The site on this target, a nuclear transport factor 2 family protein from a Deltaproteobacteria bacterium, poses a problem of mixed chemistry. It is made largely of loops, with acidic and basic side chains interspersed among rings and other nonpolar groups. A binder has to cover that surface while finding partners for the charges it buries.

Target sequence: MNPRKKKPLDRSRQVRSTSEVFQDHLQKRKASALEEDIQDNYDENIVLLTCIGIYRGHDGVRESAKVLTESLPNSDFEYYNELVDGEFAFLEWRAFSDHKEVKEGADSFVIRGGKIVAQSIHYKVHPRTD

Starting antibody Fv: VH: EVQLVQSGPELKKPGASVKVSCKASGYTSTKLDINWVRQAPGQGLEWMGWIDSEFDQTTYADDFKGRFVFSLDTSVSTAYLQISSLKAEDTAVYYCERIGVTINWGQGTLVTVSS VL: DIQVTQSPSSLSASVGDRVTITCITSTDIRKRLNWYQQKPGKVPKLLISGASKLQPGVPSRFSGSGSGTDFTLTISSLQPEDVATYYCLQRYSLPFTFGQGTKVEIK

This is the structural model for those sequences.
């Protein structure tokens, strides 16, 4: 029994599944709702392992998102592979801006207790050829 | 606030060369990524191409391959457009703009090619 | 290359009129279309990005709509300071291409 859960299983206290968290995360990022995504979906002690470096906590998530936005300003994203199994989720994506693109981006997630507790992110920015 | 300040007007004879500068001011950017746009007198806007500092890469629209050369000097936050073997048809205003930021264009540089 | 056909090439309207300018692209460009205003003797100014996103400081009488291949710039109530040439620009595929422009004048 988890004594830190304040309300038992009623509608106000149900923990979201991995799939529910993952899909809400994707929906909110597509809608440019970064702060709602952070508050609803990220554990306060989240660790992001990325191609650029290590980011921690909610401020780390903000900084990682800023790095990507600065690399691909005014970009379009496509999520083309979405997998969930147990507490794990996986995303493949691509994106482009006016002059730069990510051809094959990938994220892995560990989702526990209705929150993302670990995430890895790989992408490589290329100049657009078309 | 970022401003792009271009060099002043140029009057040239056919066969000469010209180098237009476009200096970014207002904030430091390690990425100086610049579009060039041409507007001949009384004509519309024409995208010429870009230069990207991160990959040291230039892209030219087909009509601008050859005599038109983009370059960068990131130490002074300045992009350059050089036009060689000038022709009368090169008479135009040349604009620079930062890629991905389209609010602030340079003020334009009139190049006049006349015998 | 993506062709961008802008219409009309010119128009003349009265103050207060609703003005509509269209751009048609030869292929689907999603929403990657910008609208620019160039007043006589001035540098082009971005009005609308991403087909419909009004830029800061642009009067609310300007609006943009469309996606895919058909795009519209609307001035809901034309003002004297709106005398300009308007250009669309597709930014989906290289080379980026401008429409040929629409000259707007007051009767």

Numbering runs sequentially along each chain. Binder residues carry VH or VL, and all others belong to the target. Every structure and outcome here comes from computational prediction, not measurement. Each trial modifies the incumbent, the best design so far.

## Trial 1: VH 52, 58 and 103

Once VH Asp52→Glu + VH Thr58→Gln + VH Ile103→Phe is made, the binder is predicted to grip the target more tightly than the starting design does. The longer VH Glu52 keeps the salt bridge to Lys100 and adds packing against it and His99. VH Phe103 newly reaches Asn74, while VH 58 makes no steady contact either way. Added packing plausibly helps, and all three changes carry forward.

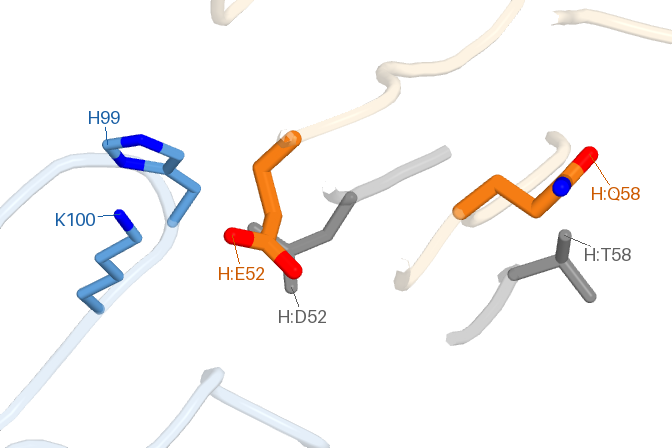
VH Asp52→Glu and VH Thr58→Gln with His99 and Lys100, showing old side chains in gray, new ones in orange and target residues in blue. Throughout, dashed lines are the polar contacts of just the one model drawn; the text follows the consensus of the predictions, so the two can differ.

## Trial 2: VH 29 and 103

Following VH Ser29→Gly + VH Phe103→Val, the modelled complex shows impaired binding. Valine does not reach Asn74 as the ring did, and glycine gives up a faint touch on Glu70. Either loss could matter, and the incumbent stays.

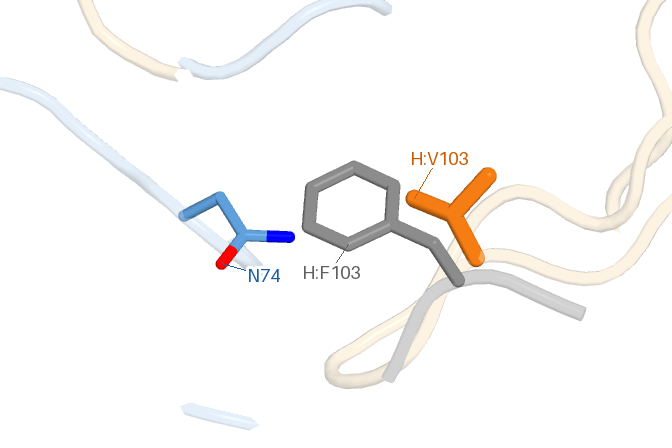
VH Phe103→Val with target Asn74.

## Trial 3: VH 99 and VL 95

Versus the incumbent, the VH Ile99→Leu + VL Pro95→Arg variant is predicted to be the stronger binder. VH 99 still packs on His99, and VL 95 has no steady contact before or after. The differences lie elsewhere: VL Leu94 gains His99 and Arg128, and the VH Gly100 backbone hydrogen-bonds to Asp98, while VH Glu52 loses Lys100 and VH Phe103 loses Asn74. The loops may have resettled. Both changes are kept.

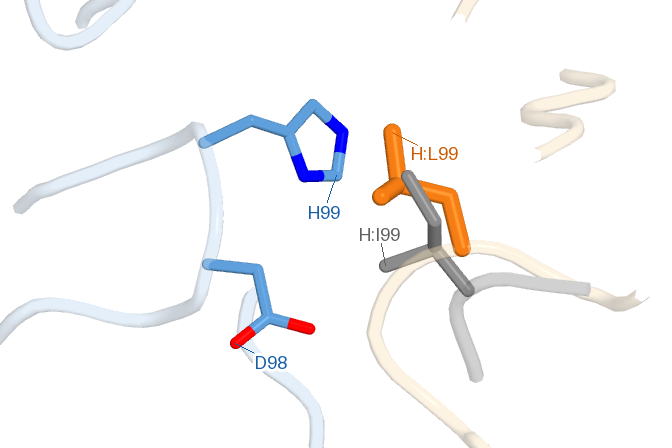
VH Ile99→Leu with target Asp98 and His99.

## Trial 4: VH 52 and VL 94

Following VH Glu52→Pro + VL Leu94→Phe, the complex is predicted to be much less stable. Proline only grazes His99, and phenylalanine retains Thr129 and Asp130 but drops leucine's contacts with His99 and Arg128. Backbone hydrogen bonds to Asp98 and Asn74 also vanish, suggesting that the rigid proline, the bulky ring or both disturb the fit.

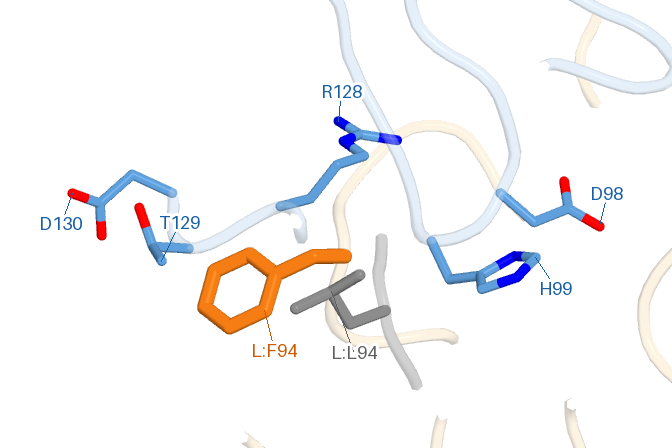
VL Leu94→Phe with target Asp98, His99 and Arg128 to Asp130.

## Trial 5: VH 99 and VL 96

In this binder, VH Leu99→Glu + VL Phe96→Gln leaves predicted binding about the same. Glutamate trades His99 for Pro73 and Asp98, bringing like charges together, while glutamine replaces packing on Asp98 with a hydrogen bond. VH Glu52 also regains its salt bridge to Lys100. Gains and costs may cancel, and the incumbent stays.

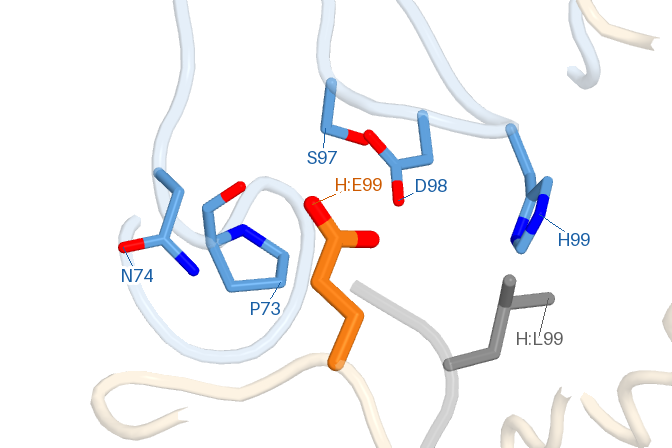
VH Leu99→Glu with target Pro73, Asn74 and Ser97 to His99.

## Trial 6: VL 32, 91 and 94

I'd call VL Arg32→Pro + VL Arg91→Met + VL Leu94→Tyr a heavy loser for predicted binding. Previously, both arginines formed salt bridges with Asp98, VL Arg32 also paired with Asp76, and VL Leu94 lay against His99 and Arg128 to Asp130. The variant cannot be placed confidently, so its contacts are unknown. Lost charge pairing is a reasonable suspect.

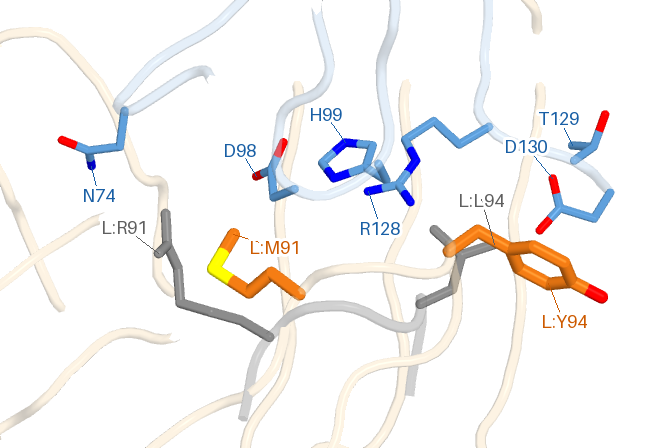
VL Leu94→Tyr and VL Arg91→Met with target Asn74, Asp98, His99 and Arg128 to Asp130.

## Trial 7: VL 29 and 96

With VL Ile29→Val + VL Phe96→Asn, the binder is expected to hold the target more tightly than the incumbent does. Neither new residue makes steady contact, and the ring's packing on Asp98 is gone. However, VH Lys31 and VH Glu54 gain hydrogen bonds to Ser71, and VH Trp50 gains one to His99, although VH Glu52 and VH Leu99 leave His99. The benefit seems indirect, and both changes carry forward.

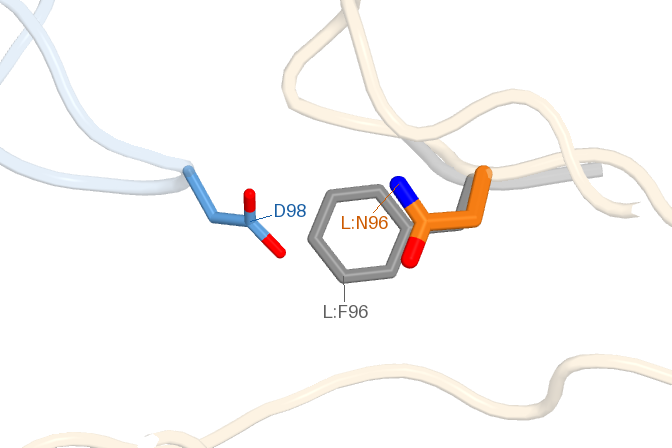
VL Phe96→Asn with target Asp98.

## Trial 8: VH 29 and 99

Following VH Ser29→Arg + VH Leu99→Ile, the modelled complex shows essentially unchanged binding. Arginine turns a faint touch on Glu70 into a salt bridge, and isoleucine packs on Asp98 as leucine did. Both hydrogen bonds to Ser71 disappear, perhaps offsetting the new ion pair. Neither change is kept.

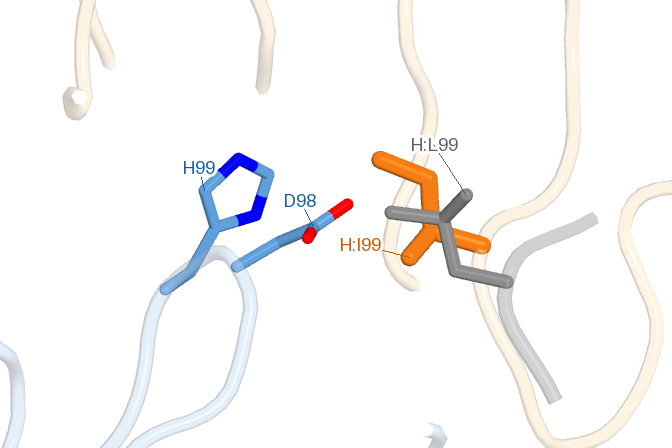
VH Leu99→Ile with target Asp98 and His99.

## Trial 9: VH 99 and VL 91

Against the incumbent, the VH Leu99→Asp + VL Arg91→Leu variant is predicted to be a far weaker binder. Asp98 loses a salt bridge and gains an acidic neighbour at once. Since an acid at VH 99 was tolerated in trial 5, losing the arginine is the likelier cause, though aspartate may behave differently from glutamate.

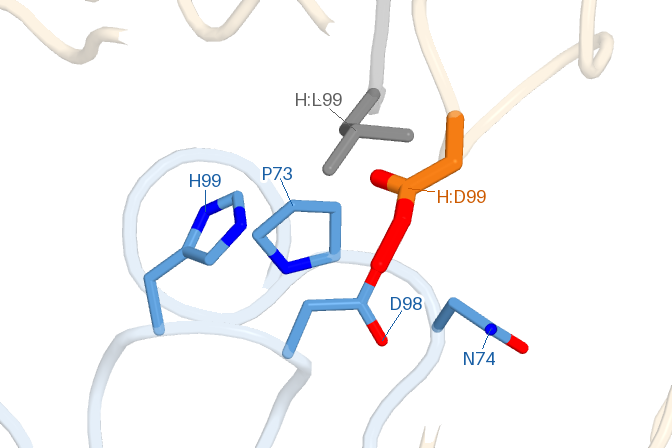
VH Leu99→Asp with target Pro73, Asn74, Asp98 and His99.

## Trial 10: VH 55 and 99

After VH Phe55→Ile + VH Leu99→Val, the computed complex is less stable. Isoleucine keeps Lys100, His126 and Pro127 but misses Val125, while valine shifts from Asp98 to Pro73. Both side chains are smaller and may cover the surface less well.

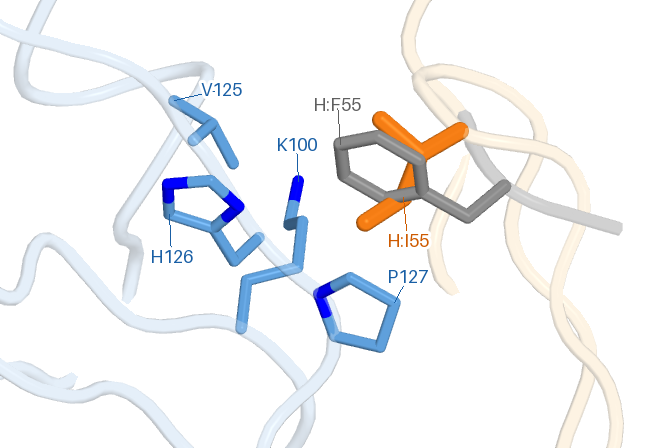
VH Phe55→Ile with target Lys100 and Val125 to Pro127.

## Trial 11: VH 29, VH 55 and VL 91

Here, VH Ser29→Pro + VH Phe55→Tyr + VL Arg91→Gly sharply reduces predicted binding. Tyrosine preserves the ring's packing and adds a hydrogen bond to the Val125 backbone. Proline loses the light touch on Glu70, and glycine cannot form the salt bridge to Asp98. The evidence again points toward VL Arg91, without isolating it.

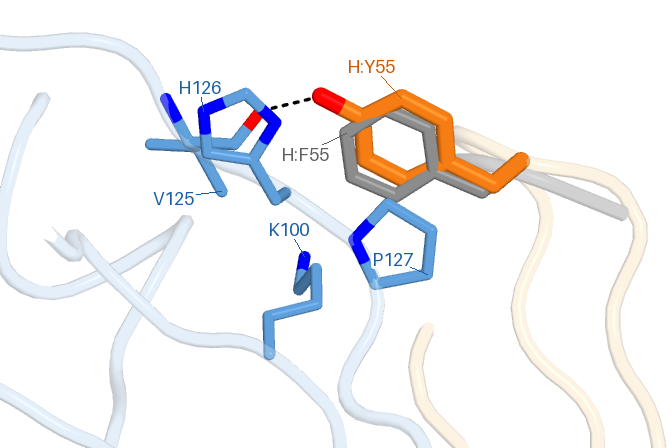
VH Phe55→Tyr with target Lys100 and Val125 to Pro127.

## Trial 12: VH 99 and VL 92

I'd call VH Leu99→Tyr + VL Tyr92→Asp roughly neutral for predicted binding. VH Tyr99 extends the packing to Pro73, Asn74 and Ser97 and hydrogen-bonds to the backbone of Pro73 and Asp98. VL Asp92 keeps its backbone bond to Arg128 but loses contact with target Phe96. One ring's gain may balance the other's loss, and the incumbent stays.

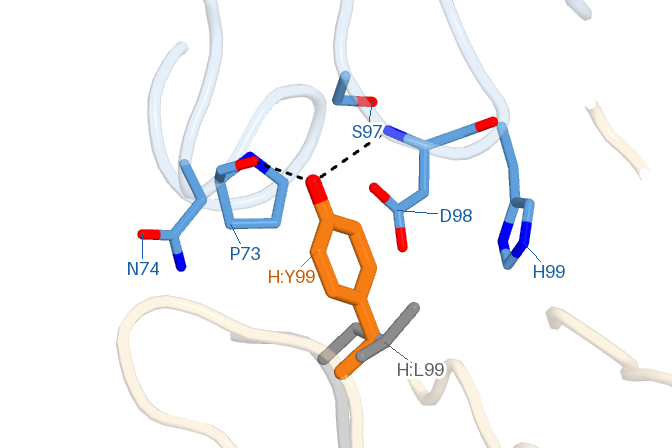
VH Leu99→Tyr with target Pro73, Asn74 and Ser97 to His99.

## Trial 13: VH 29, VH 33 and VL 94

Once VH Ser29→Tyr + VH Asp33→Pro + VL Leu94→Ser is made, the predicted grip is much looser than the incumbent's. Tyrosine finds no steady partner. Proline still packs on His99 but loses aspartate's hydrogen bond, and serine exchanges packing on His99 and Arg128 for hydrogen bonds to Asp130. With the VH Trp50 bond and both Ser71 bonds also gone, the new polar contacts appear inadequate compensation.

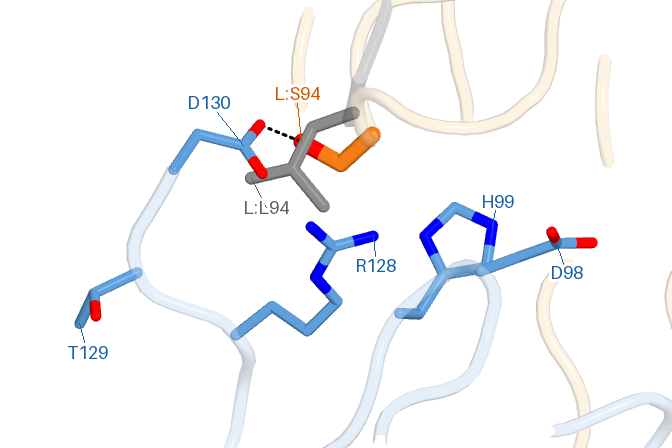
VL Leu94→Ser with target Asp98, His99 and Arg128 to Asp130.

## Trial 14: VH 99 and 100

Following VH Leu99→Ile + VH Gly100→Arg, the modelled complex shows poorer binding. Isoleucine keeps Asp98 and adds Pro73. Arginine, like the glycine, merely brushes Pro73 and Asn74, and it nears Glu70 without forming a salt bridge. Trial 8 tolerated this isoleucine, which casts suspicion on the arginine, but the contacts offer no clear explanation.

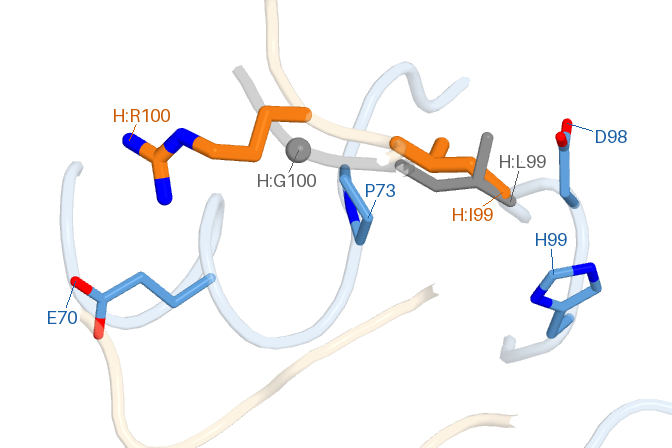
VH Leu99→Ile and VH Gly100→Arg with target Glu70, Pro73, Asp98 and His99.

## Trial 15: VH 29, VH 35 and VL 32

Versus the incumbent, VH Ser29→Ala + VH Asn35→Leu + VL Arg32→His is expected to bind far more weakly. The VH changes remove only marginal contacts with Glu70 and His99. Histidine, shorter and mostly uncharged, hydrogen-bonds to Asp76 and packs on target Phe96, but loses both salt bridges and the bond to the Asn74 backbone. That probably dominates.

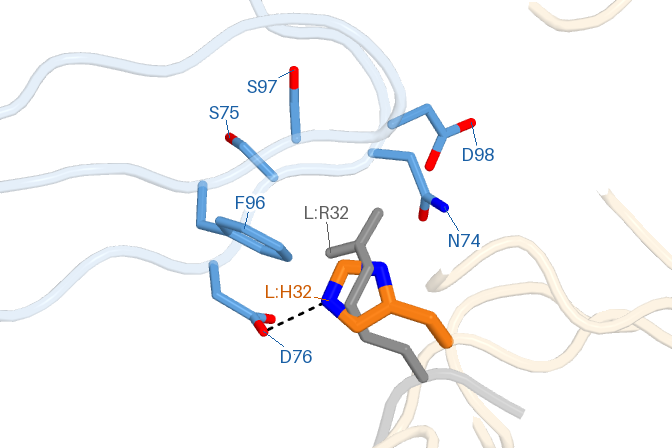
VL Arg32→His with target Asn74 to Asp76 and Phe96 to Asp98.

## Trial 16: VH 31, VH 99 and VL 32

With VH Lys31→Phe + VH Leu99→Arg + VL Arg32→Leu, the predicted complex is much less stable. Phenylalanine loses lysine's hydrogen bond to Ser71, and leucine only skims the surface that VL Arg32 engaged. New salt bridges, VH Arg99 to Asp98 and VL Arg30 to Asp76, do not rescue it. Placement of the charge seems to matter as well as its presence.

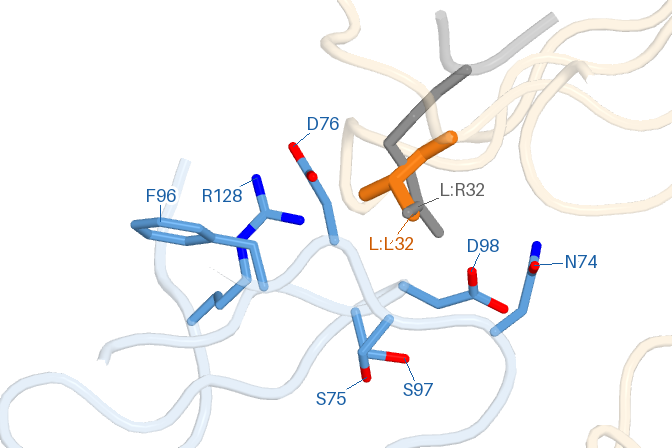
VL Arg32→Leu with target Asn74 to Asp76, Phe96 to Asp98 and Arg128.

## Trial 17: VH 50 and 57

In this binder, VH Trp50→His + VH Gln57→Val reduces predicted binding. Histidine retains both packing and a hydrogen bond with His99, though with a smaller ring, while valine hardly reaches Pro127, where glutamine packed. Reduced coverage could explain the decline.

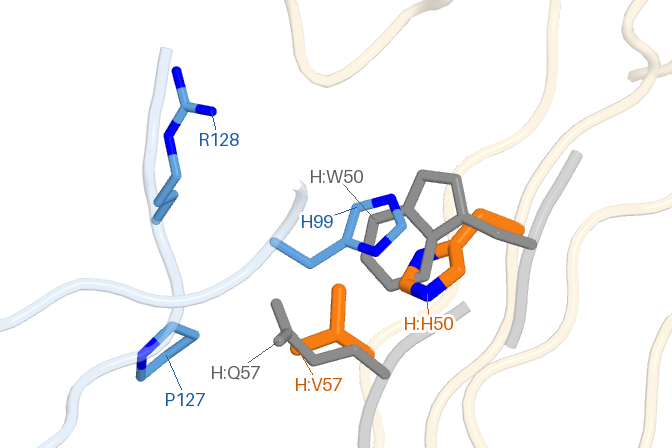
VH Trp50→His and VH Gln57→Val with target His99, Pro127 and Arg128.

## What the target wants

The best design is that of trial 7, predicted to bind far better than the start. It carries VH Asp52→Glu + VH Thr58→Gln + VH Ile99→Leu + VH Ile103→Phe, together with VL Ile29→Val + VL Pro95→Arg + VL Phe96→Asn.

Final sequence: VH: EVQLVQSGPELKKPGASVKVSCKASGYTSTKLDINWVRQAPGQGLEWMGWIESEFDQQTYADDFKGRFVFSLDTSVSTAYLQISSLKAEDTAVYYCERLGVTFNWGQGTLVTVSS VL: DIQVTQSPSSLSASVGDRVTITCITSTDVRKRLNWYQQKPGKVPKLLISGASKLQPGVPSRFSGSGSGTDFTLTISSLQPEDVATYYCLQRYSLRNTFGQGTKVEIK

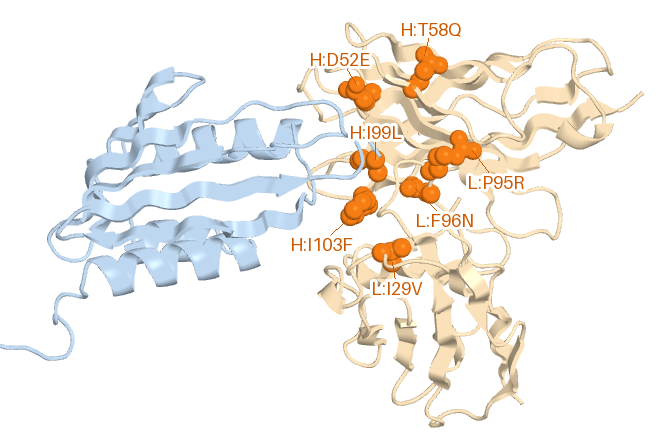
The final complex, with the target in pale blue, the binder in pale orange and side chains that differ from the start as orange spheres.

The predictions most consistently favor arginine at VL 32, facing Asp76 and Asp98, and at VL 91, facing Asp98. Every variant lacking either fares far worse, though always alongside other changes. Around His99 they favor hydrogen bonding from VH Asp33 and VH Trp50, plus leucine at VL 94. VH Glu54 supplies an acid for Lys100 and, with VH Lys31, bonds to Ser71. Packing appears best served by rings at VH 55, over Val125 to Pro127, and VH 103, against Asn74, with VH Gln57 reaching Pro127. VH 99 and VL 96 allow more variety.

The predictions argue against new prolines in these loops, against shortening the side chains that cover the target, and against trading an established charge pair for extra contacts elsewhere.